Let us begin with a tyrosine, an aromatic ring on a loop of our target, the DUF2384 domain-containing protein from Pseudomonadota. A 78-residue helical minibinder was modelled against the surface around that ring. Every structure and outcome I describe came from computation, and none was measured in an experiment.

The target sequence: MHTEINDENNIKLTQAVMHTLDEWKLDGEQILSIMSLPENVKVRHLSKFRRTDAFPDTPEVTERFRHVIGIIDALATSYPTNPRMSIFWMARKSKKFKNRTPIQVIVEDKLEGLVTIRKHLDCSYDWFGDSN

The starting binder: SAMEKLRRMLREFLKTAKTDKEKARELAKEIEDYMAENGLMDKEEISSFHINAMDVINEKDPKKKRKIAFMLVDLVDN

Here is the predicted structure of the unmutated complex.
């Protein structure tokens, strides 16, 4: 393997993203669509992203990849002692998302959905605002 | 309303969690009981609240504590 540390890191991050998308119970067509993988990537090709390959380095994939990584990181920070709570939250309907789960927001709204969920998870409780 | 009282109890919990862990644990239990008694959350939601409330109390990093607390408020305001 002729990799720099960055290449190996991209493969590991790709695997983490694929694992997360699988935990969200997304099927192969949903994964292709959400990540905007190039048209020559088919459902049967997804297994290589679980094992050996990084995602293609297109602007579309890179943008979506960054948002999924941001979501993973935010969930790990928000639920440090029980990672099952991350899945519970992602699968829970909310009025904030028009009675959709965060997973449904991502499946239906694609990039905009990823941005919406990431922005929500990046919020912090403002004790200064507690005086309301 | 029941939700207005729940929000006030949660606010008190969050203020107390910054300074007095034992009292914060007591307040979390009061909130859990209130939610159960008033049918505001089911058993799974109350269990989720409990775990998140303990994480708020036990987290030492203020930035992380604020993020955990946000998700607790989010759970209540669903």
């Amino acid at each position: 393997m002729h990799t720099e540390i960055n290449d190996e890191n991209n493969i590991k991050l790709t695997q983490a993203v694929m694992h997360t998308l699988d935990e969200w119970k997304l099927d192969g067509e949903q994964i292709l669509s959400i990540m905007s993988l190039p048209e020559n990537v088919k459902v049967r090709h997804l297994s290589k992203f679980r094992r050996t390959d990084a995602f293609p380095d297109t602007p579309e994939v890179t943008e979506r990849f960054r948002h999924v990584i941001g979501i993973i990181d935010a969930l790990a920070t928000s639920y440090p002692t029980n990672p099952r709570m991350s899945i519970f939250w992602m699968a829970r309907k909310s009025k904030k998302f028009k009675n959709r789960t965060p997973i449904q927001v991502i499946v239906e709204d694609k990039l905009e959905g990823l941005v919406t969920i990431r922005k929500h998870l990046d919020c912090s409780y403002d004790w200064f605002g507690d005086s309301n | 309303s029941a939700m207005e009282k729940l929000r006030r109890m949660l606010r008190e919990f969050l203020k107390t969690a910054k300074t007095d862990k034992e009292k914060a644990r007591e307040l979390a239990k009061e909130i859990e009981d209130y939610m159960a008694e008033n049918g505001l959350m089911d058993k799974e939601e109350i269990s989720s609240f409990h775990i998140n409330a303990m994480d708020v109390i036990n987290e030492k990093d203020p930035k992380k504590k604020r993020k955990i607390a946000f998700m607790l408020v989010d759970l209540v305001d669903n």

That tyrosine was the target's Y125. The binder's fourth helix lay against it and the nearby W127, helped by the first helix, while the third helix ran along the target from Y79 to R92. Each replacement was made in the binder, on the running best, which at first was the starting design.

## Variant 1: D55N

We start on the binder's third helix with D55N. The aspartate rested against the target's P80 and T81 and hydrogen-bonded to T81. My guess from the model was that D55N greatly weakened binding. No reliable pose emerged. Asparagine is nearly the same size but neutral, so the charged carboxylate may have been the better partner for T81.

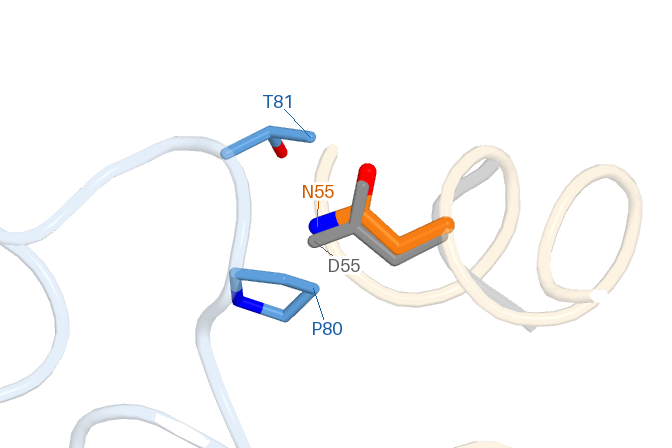
D55N overlaid on the earlier pose near P80 and T81, with the old side chain gray, the new one orange and target residues blue. Each close-up shows one of several predicted models, with close polar atoms joined by dashes; the discussion ignores those that don't recur across predictions.

## Variant 2: F70L

F70L changed a ring on the fourth helix that nestled among the target's H120, C123, S124 and Y125. Computed against the running best, the outcome was strongly negative for binding. The model could not place the binder with confidence. Leucine is hydrophobic too, but probably could not fill the space of a flat ring.

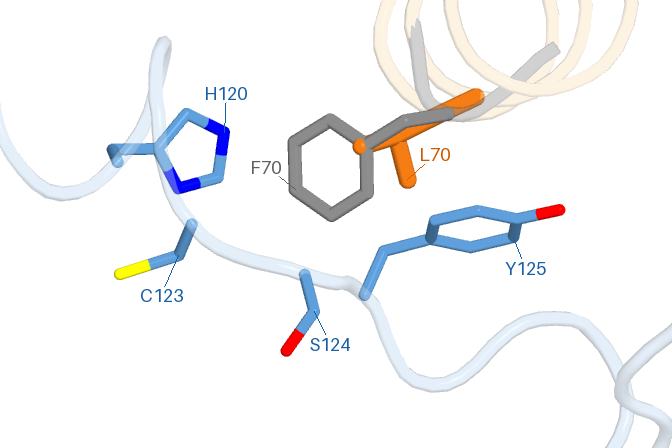
F70L beside the target's H120, C123, S124 and Y125.

## Variant 3: F70Y

F70Y added a hydroxyl to that same ring, with the same target neighbors. For this variant, predicted affinity declined sharply. Again the placement was uncertain. Taken with leucine, this suggested a snug site that suited an aromatic ring but had no room or partner for a polar tip.

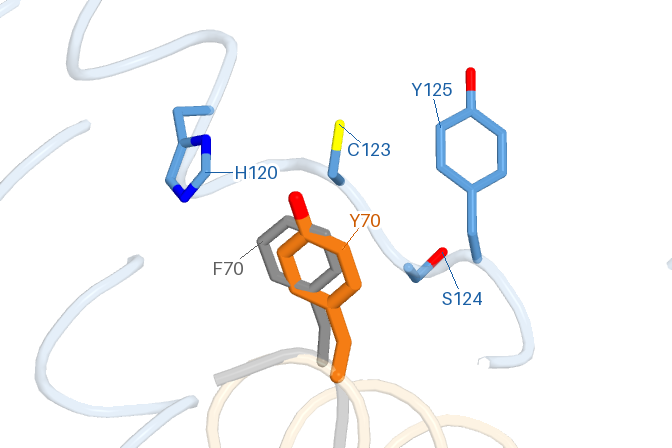
F70Y among the target's H120, C123, S124 and Y125.

## Variant 4: N78W

N78W altered the binder's last residue, which touched the target's R92 and S94 and hydrogen-bonded to the backbone of K93. My reading of the prediction was that it weakened binding severely. There was no dependable structure to inspect, but a bulky indole may have been a poor substitute for a small amide beside this polar loop.

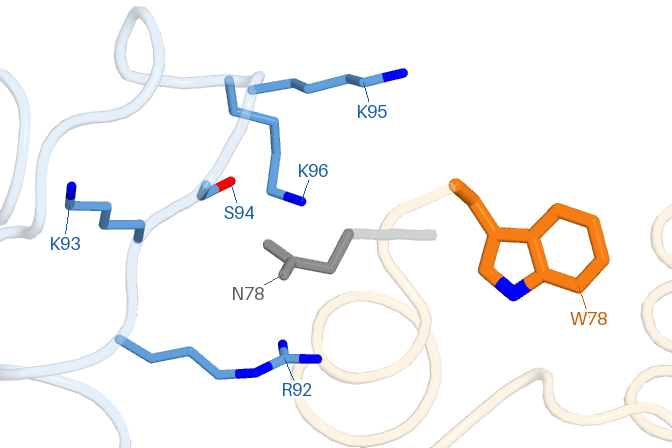
N78W overlaid on the earlier pose, by target residues R92 through K96.

## Variant 5: E45W, K67N, D74K

Here E45W, K67N and D74K came together. On the third helix, E45 formed a salt bridge with the target's R92. On the fourth, K67 touched T77 and hydrogen-bonded to the backbone of L121, while D74 hydrogen-bonded to W89 and H120 and paired with K96.

The computed outcome was heavily negative for binding, with no convincing pose. A lysine facing the target's K96 could have been repelled, though the three replacements could not be judged separately.

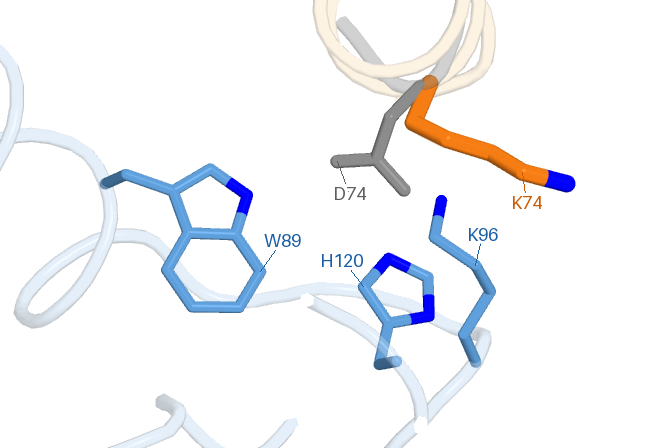
D74K overlaid on the earlier pose, with the target's W89, K96 and H120.

## Variant 6: R11H, E44A, M71Q

Next came R11H, E44A and M71Q. The first helix's R11 only grazed the target's D130 and N132, the third helix's E44 leaned on F88, and the fourth helix's M71 sat among S78, Y79, W89 and L121.

For this variant, modelled affinity fell steeply. The complex was left unresolved. I suspected the polar glutamine in a largely hydrophobic pocket, but either companion could have contributed.

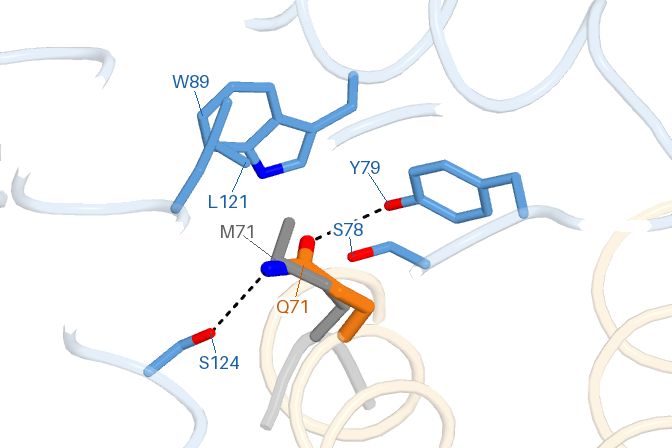
M71Q with the target's S78, Y79, W89, L121 and S124.

## Variant 7: K64F

K64F put an aromatic ring on the fourth helix, where lysine just brushed the target's T77. My guess, going by the computation, was that binding became much weaker. No trustworthy pose appeared, and so faint an original contact did not explain why.

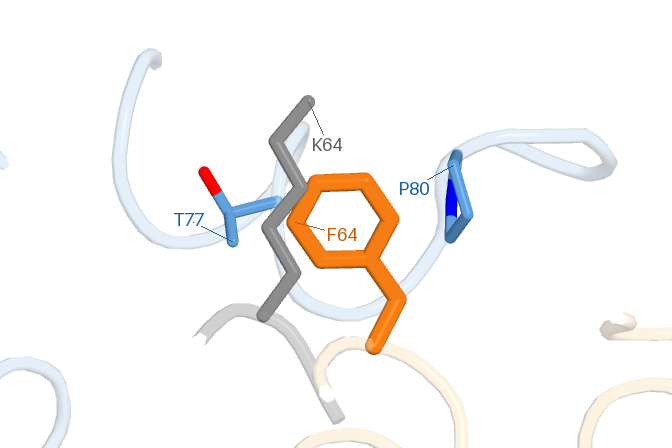
K64F near the target's T77 and P80.

## Variant 8: K18R

K18R exchanged one positive side chain for another on the first helix, where lysine lay against the target's W127. Computed against the running best, this was positive for binding, and it became the new running best.

Arginine kept the W127 contact, and the binder's K67 gained a hydrogen bond to the backbone of the target's D122. The flat guanidinium group may have suited the tryptophan ring better than lysine's amine did.

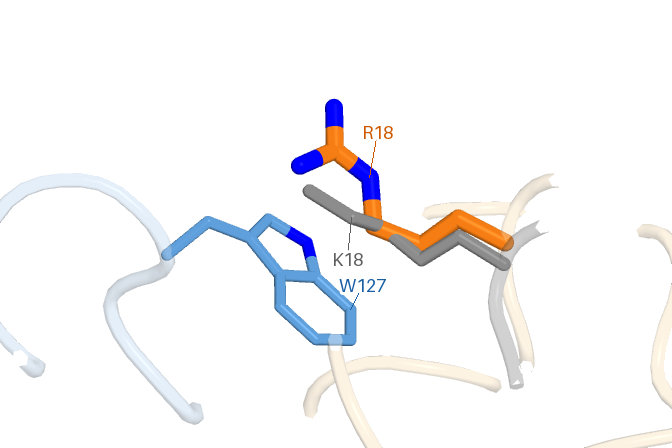
K18R beside the target's W127.

## Variant 9: D74E

D74E lengthened the acid that bonded to the target's W89, H120 and K96. For the D74E variant, predicted affinity dropped a long way.

Glutamate held H120 and K96 but missed W89. The binder's V73 picked up W127 and its L75 picked up M85, yet L14 lost Y125, R18 lost W127, and R66 lost its backbone hydrogen bond to Y125. Perhaps, in this setting, the extra length shifted the binder's seating on the aromatic loop.

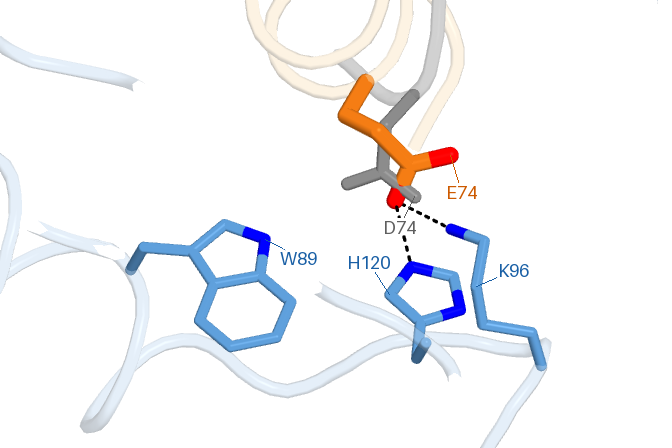
D74E with the target's W89, K96 and H120.

## Variant 10: S48F, R66G, D74E

D74E, at that same polar cluster, now came with S48F and R66G. The third helix's S48 touched the target's M85. The fourth helix's R66 lay on W127 and shared a backbone hydrogen bond with Y125. My reading of the model was that the trio strengthened binding, and all three were carried forward.

F48 covered both M85 and F88, and the binder's N52 also reached M85. G66 gave up W127 but kept the bond to Y125, which needs no side chain. E74 engaged H120 and K96, still without W89, and the binder's K67 lost its bond to D122. So a replacement that had fared badly alone was accommodated in company, though I could not say which partner made the difference.

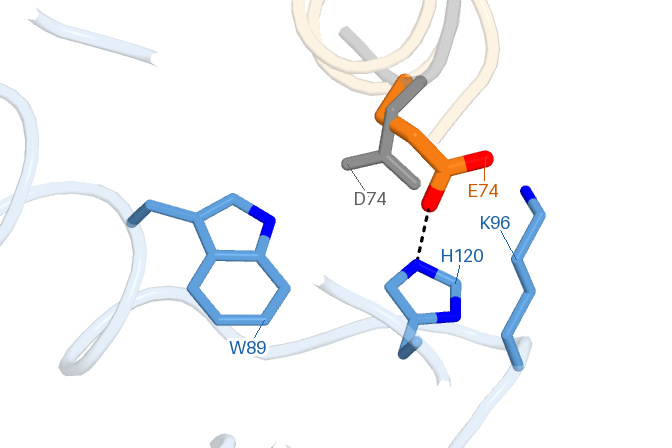
D74E in the triple variant, with the target's W89, K96 and H120.

## Variant 11: E45L

E45L replaced the third helix's glutamate, the salt-bridge partner of the target's R92. The computed comparison came out positive for binding, and this became the running best.

Leucine settled against the target's F88, and the binder's E74 gained a hydrogen bond to W89. The binder's I51 lost M85, and its D77 and N78 lost hydrogen bonds to K96 and S94. Covering an aromatic ring was plausibly worth more than a salt bridge competing with water.

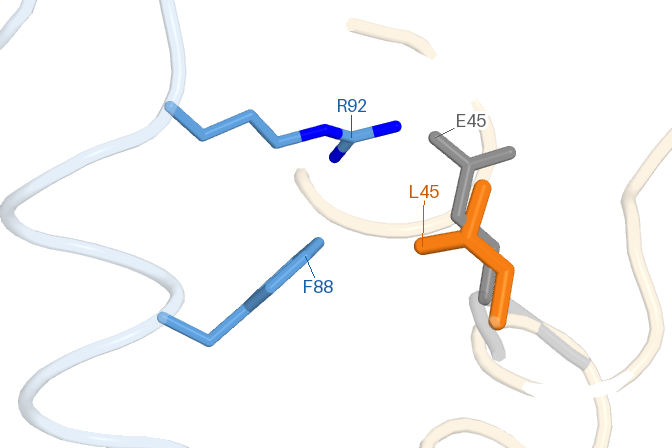
E45L with the target's F88 and R92.

## Variant 12: L14F, I51A, M71K

L14F, I51A and M71K spanned the first, third and fourth helices. L14 touched the target's Y125 and W127, I51 touched N82, and M71 fitted against Y79, W89 and L121.

For this variant, expected affinity declined greatly. The model found no firm docking position. Burying a charge in methionine's pocket seemed a likely cost, although, as with glutamine, that replacement was never isolated.

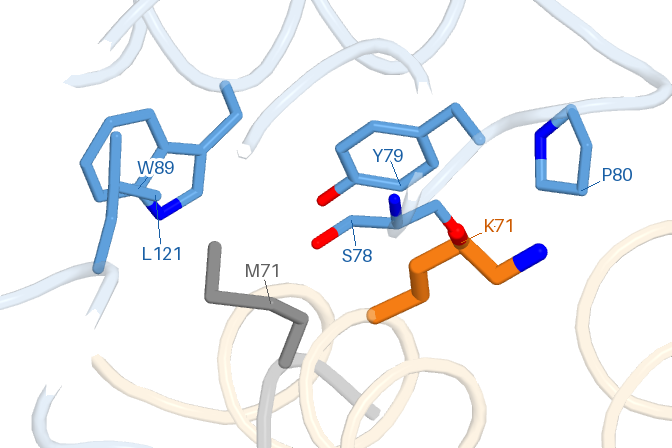
M71K with the target's S78, Y79, P80, W89 and L121.

## Variant 13: I68Y, V73Y, E74A

I68Y, V73Y and E74A all fell on the fourth helix. I68 met the target's S78 and P80, V73 met Y125, and E74 bonded to W89, H120 and K96.

My guess from the prediction was that binding suffered badly. No credible pose remained. Two large rings might have crowded the interface, alanine could not make the acid's bonds, and the effects were inseparable.

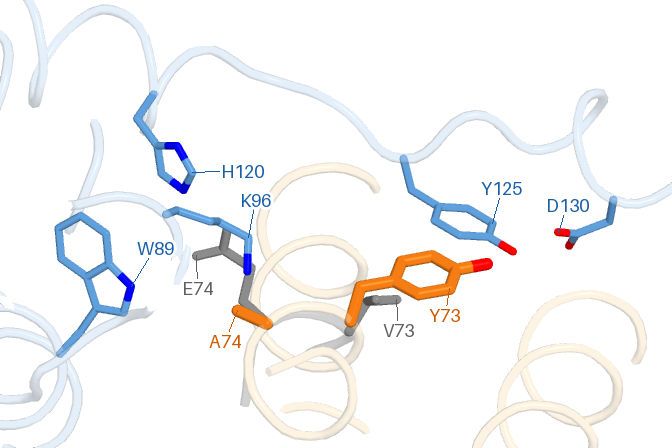
E74A and V73Y overlaid on the earlier pose, with the target's W89, K96, H120, Y125 and D130.

## Variant 14: N52K

N52K changed a third-helix residue tucked against the target's Y79 and M85. Computed against the running best, the outcome was strongly negative for binding.

Lysine kept both contacts and added a hydrogen bond to the backbone of the target's S78. The binder's L45 reached R92 and its I51 moved from N82 to M85, while E74 lost its bond to W89. A long, charged side chain may have been awkward to bury here, despite the new hydrogen bond.

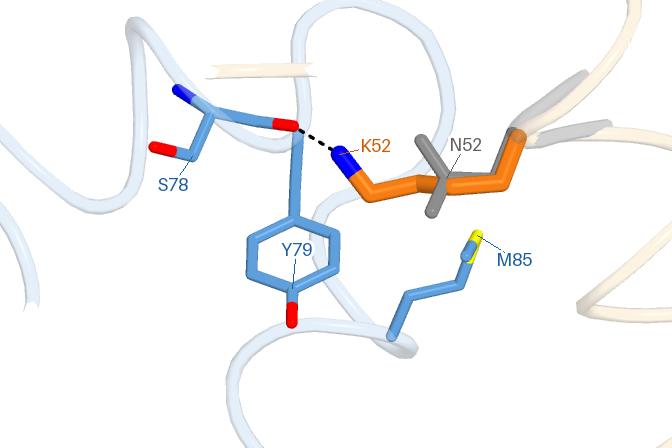
N52K with the target's S78, Y79 and M85.

## Variant 15: D55E

D55E lengthened the acid beside the target's P80 and T81. For the D55E variant, modelled affinity declined.

Glutamate retained those contacts and added a bond to the T81 backbone. The binder's I51 gained M85, but its E74 again lost the bond to W89. With asparagine in mind, I inferred that both aspartate's charge and its short reach mattered.

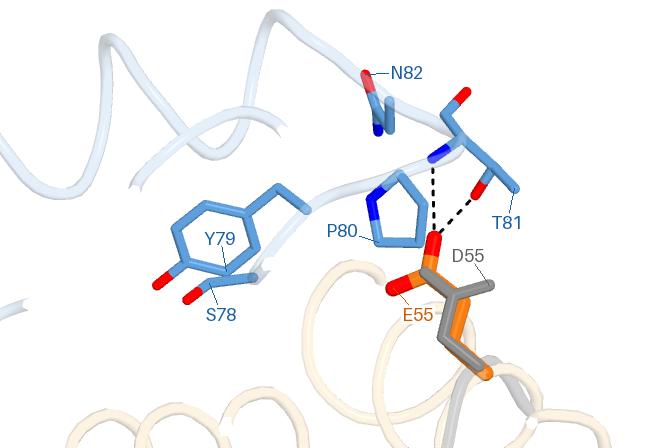
D55E alongside target residues S78 through N82.

## Variant 16: I51A

I51A, now alone, trimmed the third-helix isoleucine that touched the target's N82. My reading of the model was that binding stayed about the same, so the running best stood. Alanine scarcely reached N82, suggesting that this contact contributed little and that variant 12 had suffered mainly from its other replacements.

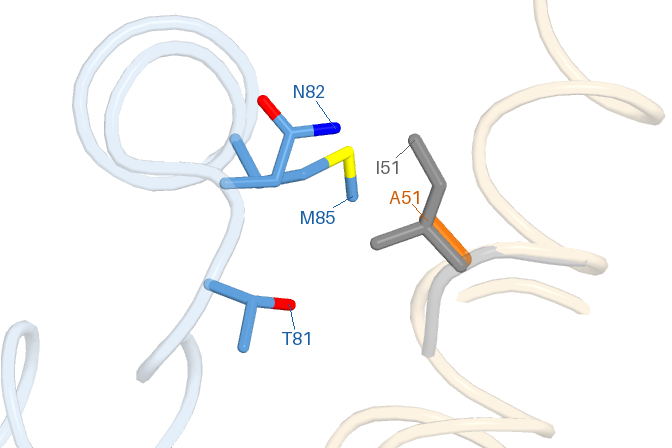
I51A near the target's T81, N82 and M85.

## Variant 17: I51T

I51T placed a small polar residue at that same spot by the target's N82. The computed outcome was essentially flat for binding, and isoleucine stayed. Threonine touched M85 instead, which again suggested a forgiving position.

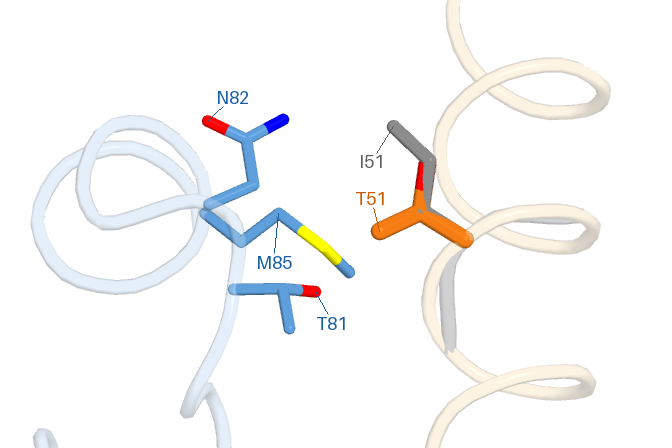
I51T near the target's T81, N82 and M85.

## Variant 18: F48D

F48D put an acid in place of the third-helix ring that lay across the target's R84, M85 and F88. For this variant, predicted affinity held roughly steady, and phenylalanine was retained.

Aspartate lost F88 but kept M85, formed a salt bridge with R84 and hydrogen-bonded to N82. The binder's E74 also gained a backbone hydrogen bond with R92. Polar bonds apparently made up for the lost packing.

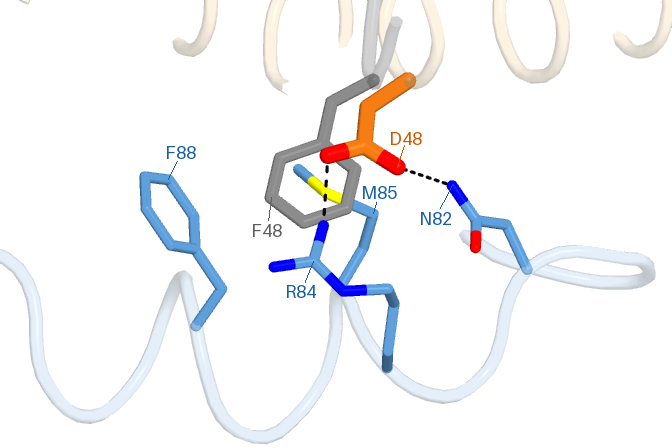
F48D with the target's N82, R84, M85 and F88.

## What the predictions favored

The overall best was variant 11, carrying K18R, E45L, S48F, R66G and D74E. It was predicted to bind far better than the start, with a confidently modelled interface.

Its sequence: SAMEKLRRMLREFLKTARTDKEKARELAKEIEDYMAENGLMDKELISFFHINAMDVINEKDPKKKGKIAFMLVELVDN

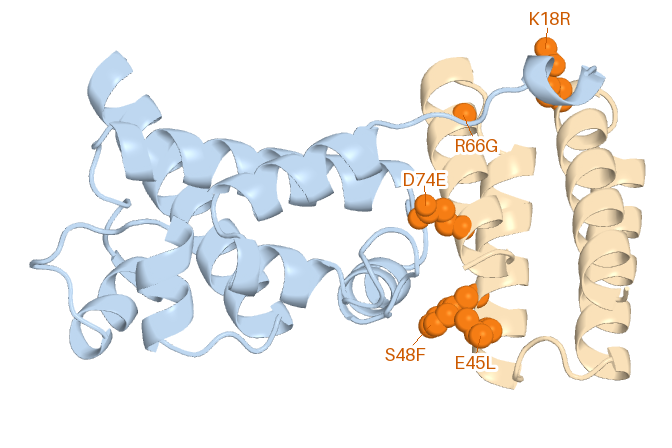
The final complex, with the target pale blue, the binder pale orange and side chains that differ from the start as orange spheres.

So what did this target want? The predictions favored a closely fitted fourth helix, with phenylalanine at binder position 70 against the target's H120 to Y125 stretch, and a backbone hydrogen bond from position 66 to Y125. They also supported a hydrophobic residue at 71 and an acid at 74 facing W89, H120 and K96, though the replacements that removed those properties came only in groups. Glutamate at 74 was favored only alongside F48 and G66.

Around that core, the model preferred arginine at binder position 18 against the target's W127, leucine at 45 against F88, and aspartate at 55 against T81. Position 51 tolerated smaller side chains, and 48 accepted either a ring or an acid.

The things to avoid were leucine or tyrosine at 70, lysine at 52, a neutral or longer substitute at 55, and bulky aromatics at 64 and 78. An extra hydrogen bond alone was no assurance of better predicted binding.